# Side-chain substitutions in a minibinder designed against ribosomal silencing factor RsfS

Target, RsfS from Pseudomonadota: MNTAQIEQIVVAALEDIKGKDIEVINTSALTPLFERIVVASGDSNRQVRSLARNVEDKVREAGIEILSTEGEDGGEWILVDLGSVVVHVMQPAIRAYYNLEELWGGKGPARVRAASHSA

Starting minibinder, 79 residues: SRERREAAEELLRALERAKQPELAALVRRIERDPTEEAVDALEAYAEALVPDPSVAELVEEYLRIARRDAREERRRRSR

Computed backbone of the complex, before any changes:
Amino acid sequence: MNTAQIEQIVVAALEDIKGKDIEVINTSALTPLFERIVVASGDSNRQVRSLARNVEDKVREAGIEILSTEGEDGGEWILVDLGSVVVHVMQPAIRAYYNLEELWGGKGPARVRAASHSA
Amino acid sequence: SRERREAAEELLRALERAKQPELAALVRRIERDPTEEAVDALEAYAEALVPDPSVAELVEEYLRIARRDAREERRRRSR
């Protein structure tokens, strides 16, 4: 299963539960750890959990292994790690605060600062 | 290593309480394969996400142990 096929399954699963503002960010030029992040919003803890659950269900049906799922009990921000694709489901206020699209869609300023301080 | 796994367990509980799933996912990856790239990413994400002070101490301790293990693993693979 290649990254594009995983992405397609993830996006469809998010649309199925009416996920909002679904964005795909290509991160392959920025990190070797994964190739895409997929970010979507749910309006409540329940919807965020339902979105993440459906992603998990659909990727399992396709035979894709889930490396981890984080934050599922809380429902403000849930992450589903699929290896080459990392899925973030967030309530809008949390998403705006952390602004992952700018962090990963831009030059990655935290990465530059970390490199200069890591010695 | 047992030391890294024990530090990871404590850190993961704190990250769940602090609602920091991105940091938690990086810890999970390091526990599967301690590479310097994954450790560097955890350090950078921790700085960018501005973790709770109670979490910051646990992240710092984990990074110390994880970087030691990642450097040892790199040496093993290059010999």
């Amino acid at each position: 299963m290649n990254t594009a096929q995983i992405e397609q399954i993830v996006v469809a699963a998010l649309e199925d539960i009416k996920g909002k503002d679904i964005e795909v960010i290509n991160t392959s030029a920025l990190t070797p750890l994964f190739e895409r992040i997929v970010v979507a919003s749910g309006d409540s803890n329940r919807q965020v959990r339902s979105l993440a659950r459906n992603v998990e269900d659909k990727v399992r049906e396709a035979g894709i292994e889930i490396l981890s799922t984080e934050g599922e009990d809380g429902g403000e921000w849930i992450l589903v790690d699929l290896g080459s694709v990392v899925v973030h489901v967030m309530q809008p206020a949390i998403r705006a605060y952390y602004n992952l699209e700018e962090l990963w869609g831009g030059k990655g300023p935290a990465r530059v600062r970390a490199a200069s301080h890591s010695a | 290593s047992r030391e890294r796994r024990e530090a990871a367990e404590e850190l993961l509980r704190a990250l769940e309480r602090a609602k920091q799933p991105e940091l938690a996912a990086l810890v999970r990856r390091i526990e599967r394969d301690p590479t310097e790239e994954a450790v560097d990413a955890l350090e950078a994400y921790a700085e960018a996400l501005v973790p709770d002070p109670s979490v910051a101490e646990l992240v710092e301790e984990y990074l110390r142990i994880a970087r030691r293990d990642a450097r040892e693993e790199r040496r093993r693979r290059s010999r």

The site on RsfS combined hydrophobic side chains from strands (Trp77, Leu79), helices (Tyr98, Trp104) and a loop (Pro32, Leu33) with the acidic residues Glu70, Glu76 and Asp81. The binder approached it mainly through helices 2 and 3 and the loop preceding helix 2.

All structures and binding outcomes here were predicted computationally, and none was measured. Each trial altered the best binder so far, called the template, and was compared with it.

## 1. p.Arg29Glu

Arg29, in binder helix 2, formed a salt bridge with target Asp81, hydrogen-bonded to the target backbone at Leu33 and Gly83, and rested against Gly83. With glutamate in its place, the design ranked far worse. No reliable binding arrangement emerged, probably because glutamate could not donate those hydrogen bonds and would repel Asp81.

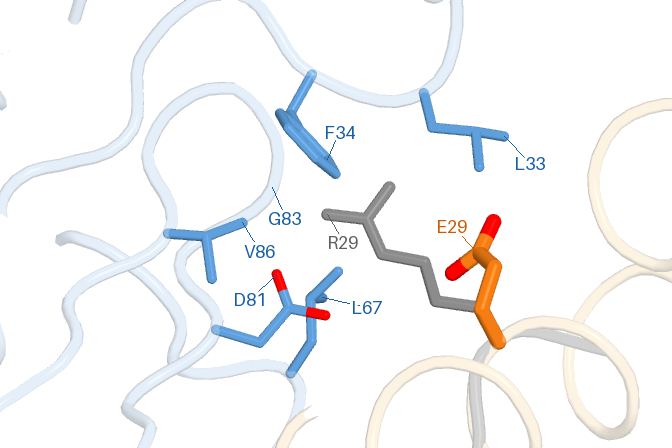
Binder p.Arg29Glu overlaid on the template's pose, with the old side chain gray, the new one orange, and target residues including Leu33, Asp81 and Gly83 blue. Dashes in these pictures mark polar contacts in a single prediction; a bond that most other predictions lack is treated as absent in the text.

## 2. p.Gln20Leu

Leucine replaced Gln20, a binder loop residue that hydrogen-bonded to target Tyr98. The substitution was predicted to be beneficial and entered the template. Leu20 lay against Tyr98, suggesting that a nonpolar neighbour suited the aromatic ring better than a polar one. Binder Arg32 also gained contact with target Leu67.

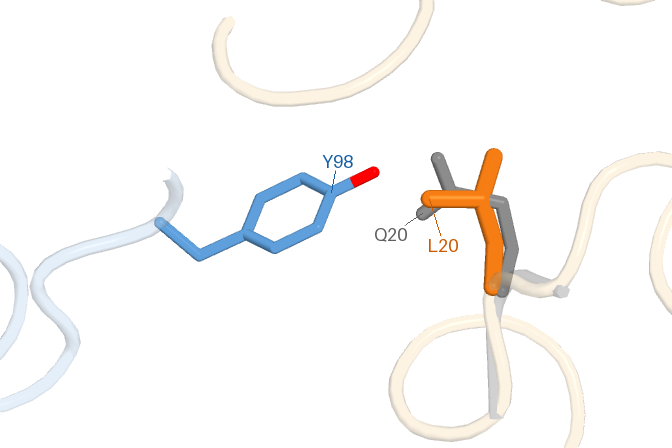
Binder p.Gln20Leu beside target Tyr98.

## 3. p.Arg29Tyr

Binder Arg29, still bonded to target Leu33, Gly83 and Asp81, was changed to tyrosine. The variant was expected to be a much weaker binder and could not be placed with confidence. A single neutral hydroxyl was presumably a poor replacement for arginine's charge and multiple hydrogen-bond donors.

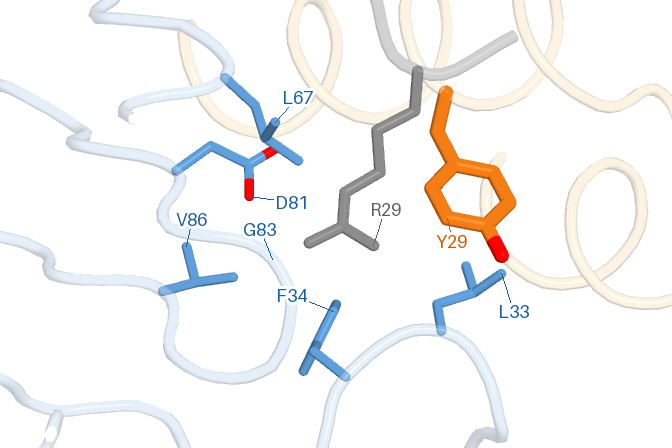
Binder p.Arg29Tyr with target Leu33, Asp81 and Gly83.

## 4. p.Glu37Phe

In binder helix 3, Glu37 rested on target Pro32. Replacing it with phenylalanine was expected to hurt. The ring met the same proline and found no additional partner, so the contacts did not explain the decline.

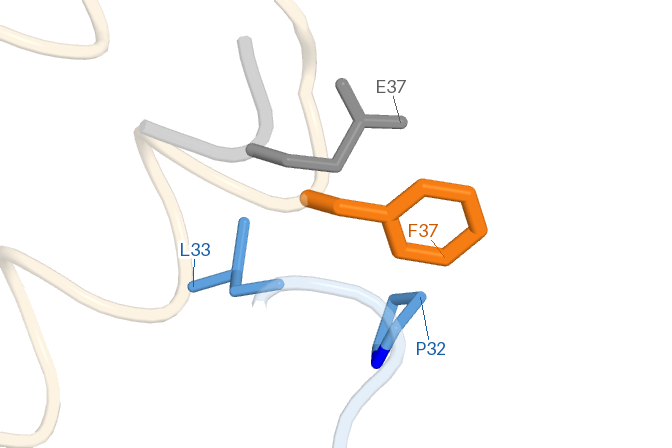
Binder p.Glu37Phe near target Pro32 and Leu33.

## 5. p.Pro21Val and p.Tyr45Phe

This trial changed binder Pro21 in helix 2, which touched target Glu70 and Trp77, and binder Tyr45 in helix 3, which touched target Leu103 and Trp104 and hydrogen-bonded to the latter. The pair was inferior by the score.

Val21 additionally reached target Leu79, while Phe45 kept its neighbours without the hydrogen bond. Binder Leu20 lost contact with target Tyr98. Either loss could have mattered, and the effects of the substitutions could not be separated.

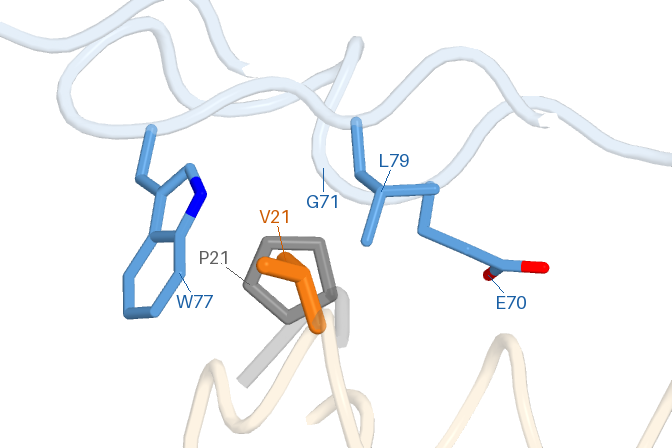
Binder p.Pro21Val among target Glu70, Gly71, Trp77 and Leu79.

## 6. p.Glu16Tyr

Glu16, in binder helix 1, lay near the like charge of target Asp73. Its replacement by tyrosine was predicted to be strongly deleterious. Tyr16 removed that pairing and hydrogen-bonded to target Glu70, apparently favorable changes that left the result unexplained.

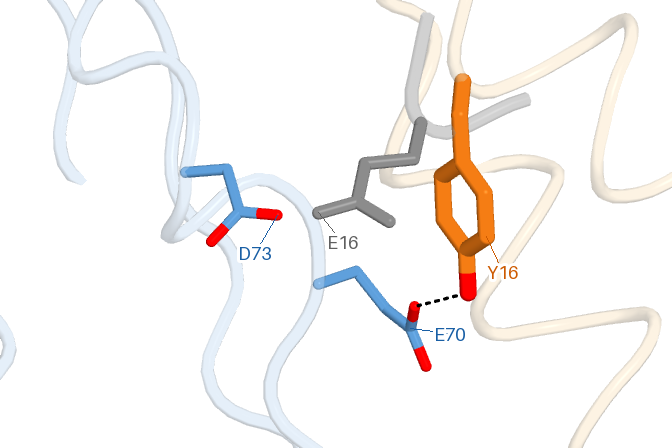
Binder p.Glu16Tyr with target Glu70 and Asp73.

## 7. p.Ala24Met and p.Arg29Met

Methionine replaced two residues of binder helix 2: Ala24, which touched target Glu70, and Arg29, which engaged target Asp81 and the nearby backbone. The design ranked far below the template.

Met24 stayed against Glu70, and Met29 leaned on target Leu33 without arginine's polar bonds. Binder Arg32 took up a salt bridge with Asp81, while binder Glu22 lost target Leu79 and His88. The other position 29 variants made arginine's removal the likelier cause, although Met24 was never tested alone.

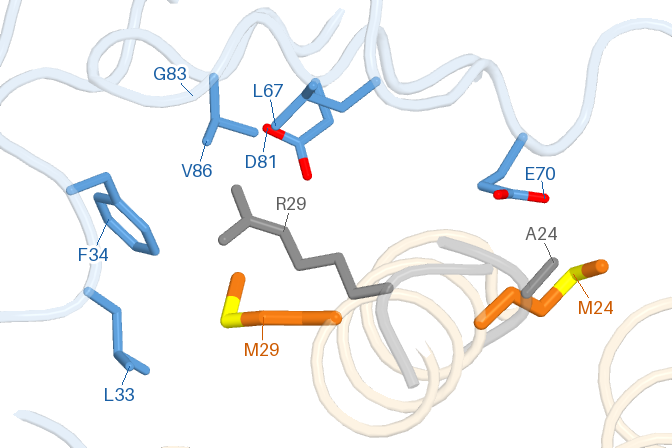
Binder p.Arg29Met and p.Ala24Met with target Leu33, Glu70, Asp81 and Gly83.

## 8. p.Arg29Trp

Tryptophan took the place of binder Arg29, the partner of target Leu33, Gly83 and Asp81. This was expected to hurt severely, and the prediction gave no dependable complex. The rigid, uncharged indole probably could not span the backbone and carboxylate groups that arginine linked.

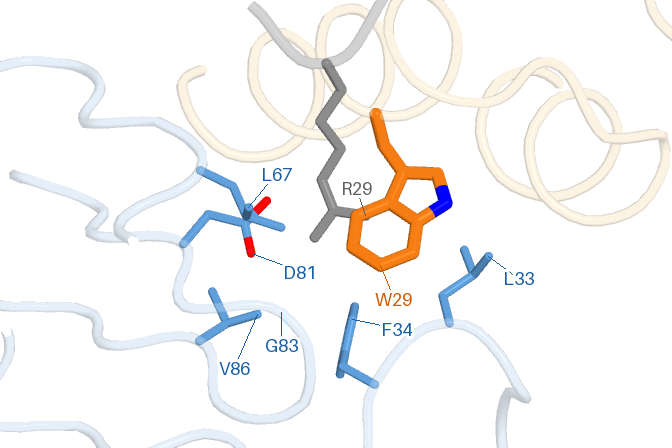
Binder p.Arg29Trp near target Leu33, Phe34, Asp81 and Gly83.

## 9. p.Pro21Leu

Binder Pro21, seated against target Glu70 and Trp77, became leucine. The variant was expected to be a weaker binder. Leu21 added target Gly71 and Leu79 to its contacts, but binder Leu20 and Leu49 both lost target Tyr98, and binder Glu22 lost Leu79. The larger side chain appeared to gain contacts at the expense of others.

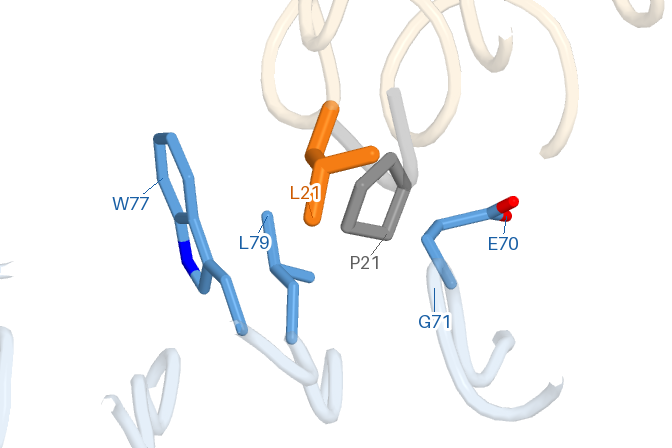
Binder p.Pro21Leu with target Glu70, Gly71, Trp77 and Leu79.

## 10. p.Arg29Ser

Serine was tried at binder position 29, where arginine bridged target Asp81 and the backbone of Leu33 and Gly83. By the score it was far inferior, and the binder's placement was uncertain. Although polar, serine was probably too short for these bonds, and it lacked the complementary charge.

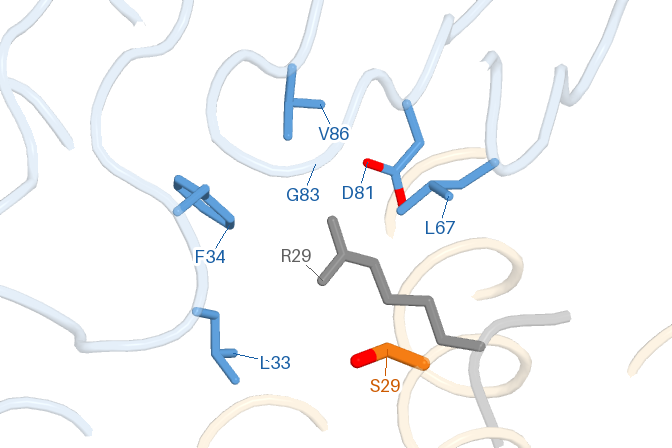
Binder p.Arg29Ser with target Leu33, Asp81 and Gly83.

## 11. p.Pro21Met and p.Arg29Asn

Binder Pro21, adjoining target Glu70 and Trp77, was replaced together with binder Arg29, bonded to target Leu33, Gly83 and Asp81. The combination was predicted to be highly deleterious and yielded no trustworthy interface. This resembled most earlier replacements of Arg29, though Met21 may have contributed.

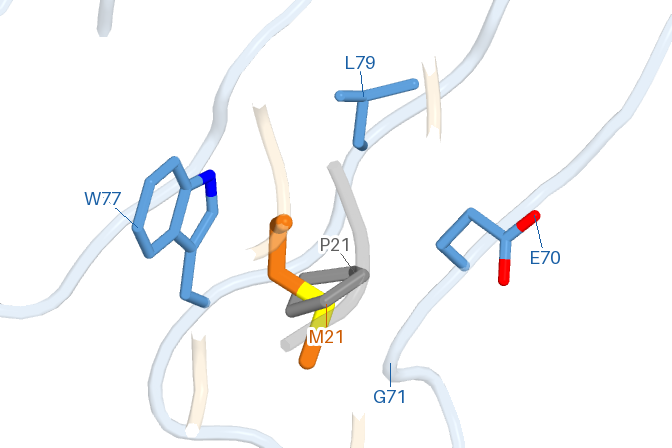
Binder p.Pro21Met near target Glu70, Gly71, Trp77 and Leu79.

## 12. p.Glu22Ile

Glu22, in binder helix 2, lay against target Trp77, Leu79 and His88 and hydrogen-bonded to target Trp104. The isoleucine variant was expected to be a stronger binder and became the template, retaining Leu20.

Ile22 kept the three strand partners without the hydrogen bond. Binder Pro21 now reached Leu79, and binder Arg29 settled against target Gly83. This largely hydrophobic patch probably favored isoleucine because burying a carboxylate requires stripping away tightly held water.

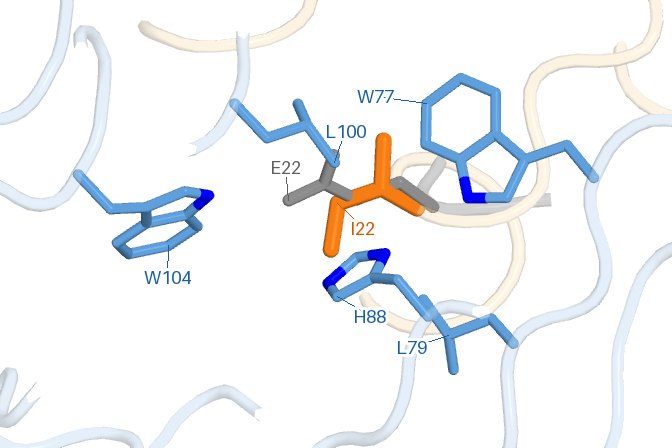
Binder p.Glu22Ile among target Trp77, Leu79, His88 and Trp104.

## 13. p.Tyr45Arg

In the updated template, binder Tyr45 contacted target Leu103, Trp104 and Pro109. Arginine at this position ranked much worse. It retained only Trp104, the binder shifted, and binder Arg29 no longer pressed against target Gly83. A charged group seemed ill suited to this nonpolar surface.

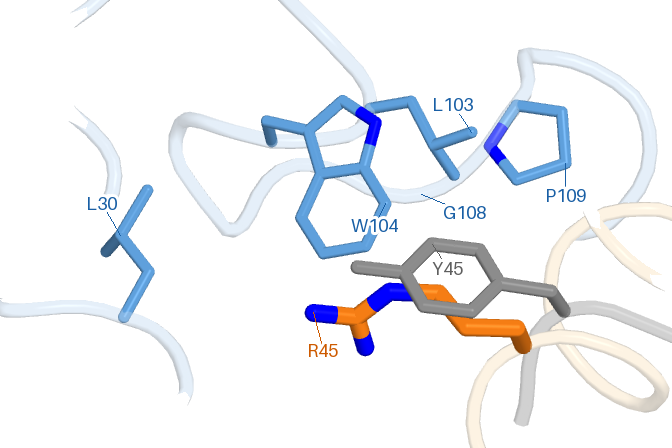
Binder p.Tyr45Arg beside target Leu103, Trp104 and Pro109.

## 14. p.Pro21Phe

Phenylalanine replaced binder Pro21, which by then touched target Glu70, Trp77 and Leu79. The substitution was predicted to be deleterious. Phe21 added target Gly71, and binder Ile22 and Tyr45 gained target Phe34. However, Ile22 lost target Trp77 and His88, and binder Leu20 lost target Tyr98. That last loss had also accompanied Val21 and Leu21, suggesting that compact, rigid proline helped position the adjacent loop.

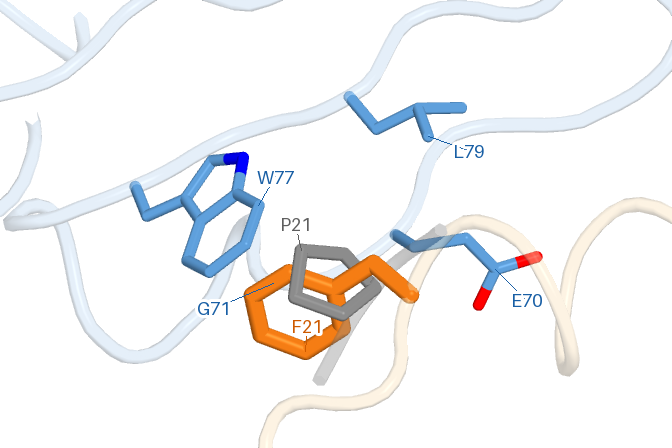
Binder p.Pro21Phe with target Glu70, Gly71, Trp77 and Leu79.

## 15. p.Glu37His and p.Ala44Ser

Two residues of binder helix 3 were changed: Glu37, next to target Pro32, and Ala44, next to target Pro109. Together the substitutions were predicted to be roughly neutral, and the template was kept. His37 still met Pro32, Ser44 had no consistent partner, and binder Pro21 lost target Leu79. These differences were presumably small or offsetting.

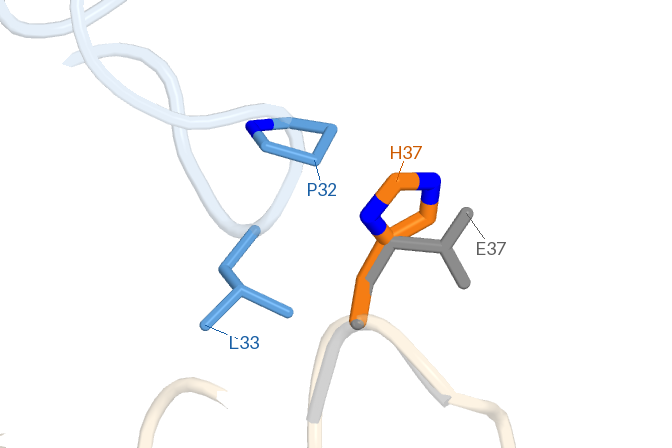
Binder p.Glu37His near target Pro32 and Leu33.

## 16. p.Ala41Leu and p.Tyr45Leu

Leucines were introduced one turn apart in binder helix 3. Ala41 had only grazed target Leu33, whereas Tyr45 had covered target Leu103, Trp104 and Pro109. The variant was superior by the score, and both substitutions were carried forward.

Leu41 fitted against target Thr31, Leu33, Phe34 and Trp104, while Leu45 preserved tyrosine's partners. Filling hydrophobic space between the target's loop and Trp104 was a plausible explanation, but neither substitution was tested alone.

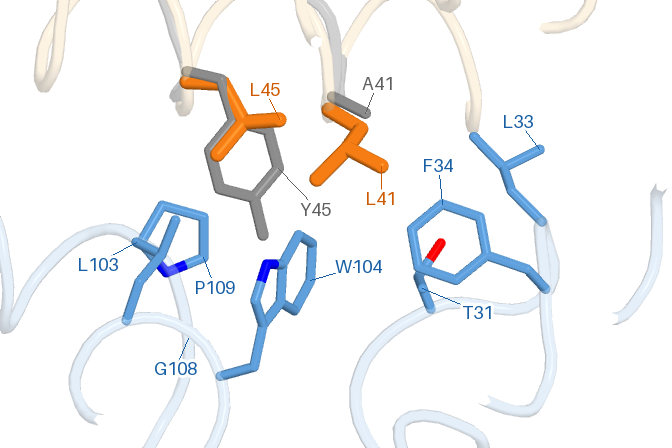
Binder p.Tyr45Leu and p.Ala41Leu among target Thr31, Leu33, Phe34, Leu103, Trp104 and Pro109.

## 17. p.Arg29Asn and p.Arg32Met

In binder helix 2, Arg29 held target Leu33, Gly83 and Asp81, while Arg32 touched target Leu67 and hydrogen-bonded to its backbone. Exchanging them for asparagine and methionine was expected to hurt.

Asn29 merely brushed Leu33, Met32 made no persistent contact, and binder Ile22 gained target Trp104. The lost polar bonds probably accounted for the decline. It was milder than in earlier position 29 trials, perhaps because the template now had more hydrophobic support.

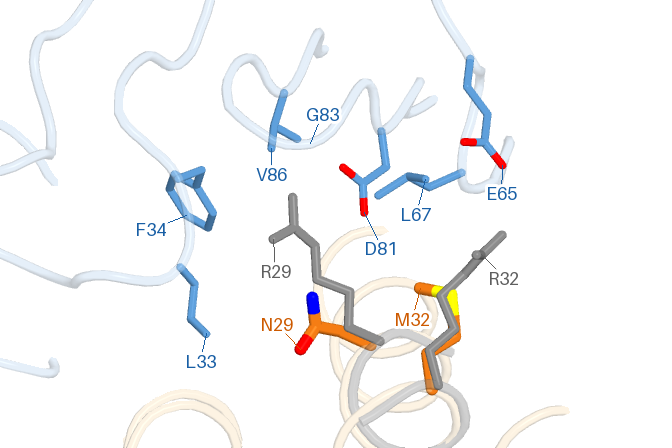
Binder p.Arg29Asn and p.Arg32Met with target Leu33, Leu67, Asp81 and Gly83.

## 18. p.Lys19Asn and p.Ile22Leu

Binder loop residue Lys19 formed a salt bridge with target Glu76, and binder Ile22 sat against target Trp77, Leu79 and His88. With asparagine and leucine in their places, the design ranked about level with the template and was not adopted.

Asn19 made only marginal contacts, while Leu22 kept isoleucine's partners. Binder Pro21 lost Leu79, and binder Leu45 lost target Pro109. The salt bridge appeared dispensable, unless Leu22 compensated for it.

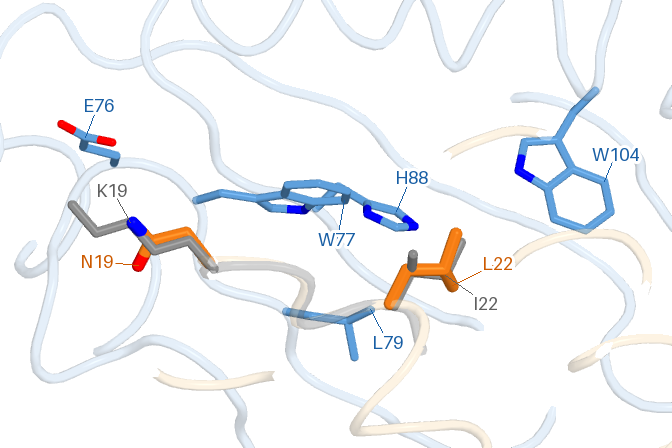
Binder p.Ile22Leu and p.Lys19Asn near target Glu76, Trp77, Leu79 and His88.

## 19. p.Glu37Asp

Binder Glu37, resting on target Pro32, was shortened to aspartate. This was expected to make little difference, and the template stood. Asp37 maintained the proline contact, although binder Leu45 lost target Pro109. Since histidine had also been tolerated in a pair and phenylalanine had ranked worse, the position seemed to accept various polar side chains.

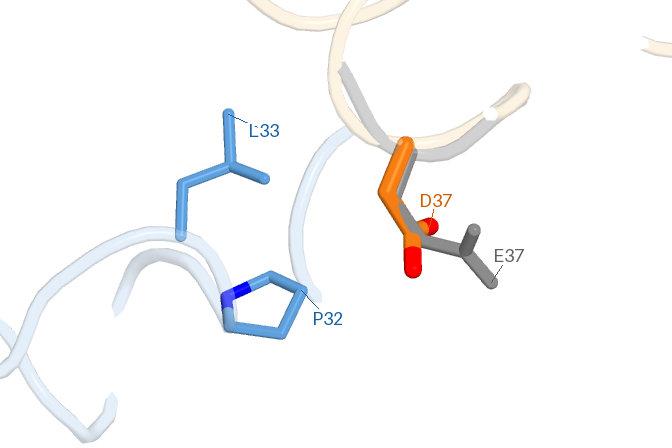
Binder p.Glu37Asp beside target Pro32 and Leu33.

## Final design and target preferences

The best design came from trial 16 and carried p.Gln20Leu, p.Glu22Ile, p.Ala41Leu and p.Tyr45Leu. It ranked far better than the start, and its interface was predicted with confidence.

Final sequence: SRERREAAEELLRALERAKLPILAALVRRIERDPTEEAVDLLEALAEALVPDPSVAELVEEYLRIARRDAREERRRRSR

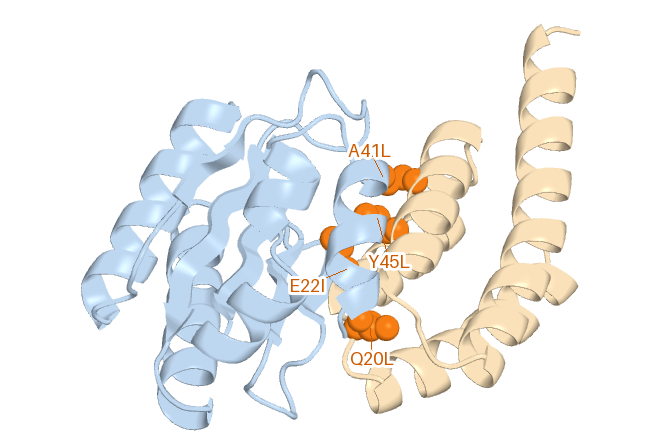
The final complex, with the target pale blue, the binder pale orange, and side chains that differ from the start as orange spheres.

The predictions favored a binder that combined a charged anchor with closely fitted hydrophobic side chains. The anchor was binder Arg29, linking target Asp81 and the backbone of Leu33 and Gly83, and every variant lacking it ranked lower. Aliphatic binder residues were favored at position 20 against target Tyr98, at 22 against target Trp77, Leu79 and His88, and jointly at 41 and 45 around target Trp104. Proline remained the preferred residue at binder position 21, while 37 tolerated polar alternatives.

On the binder, the predictions disfavored glutamate at 22, arginine at 45, tyrosine at 16, phenylalanine at 37, and bulkier residues at 21, whose extra contacts came with losses elsewhere in the interface.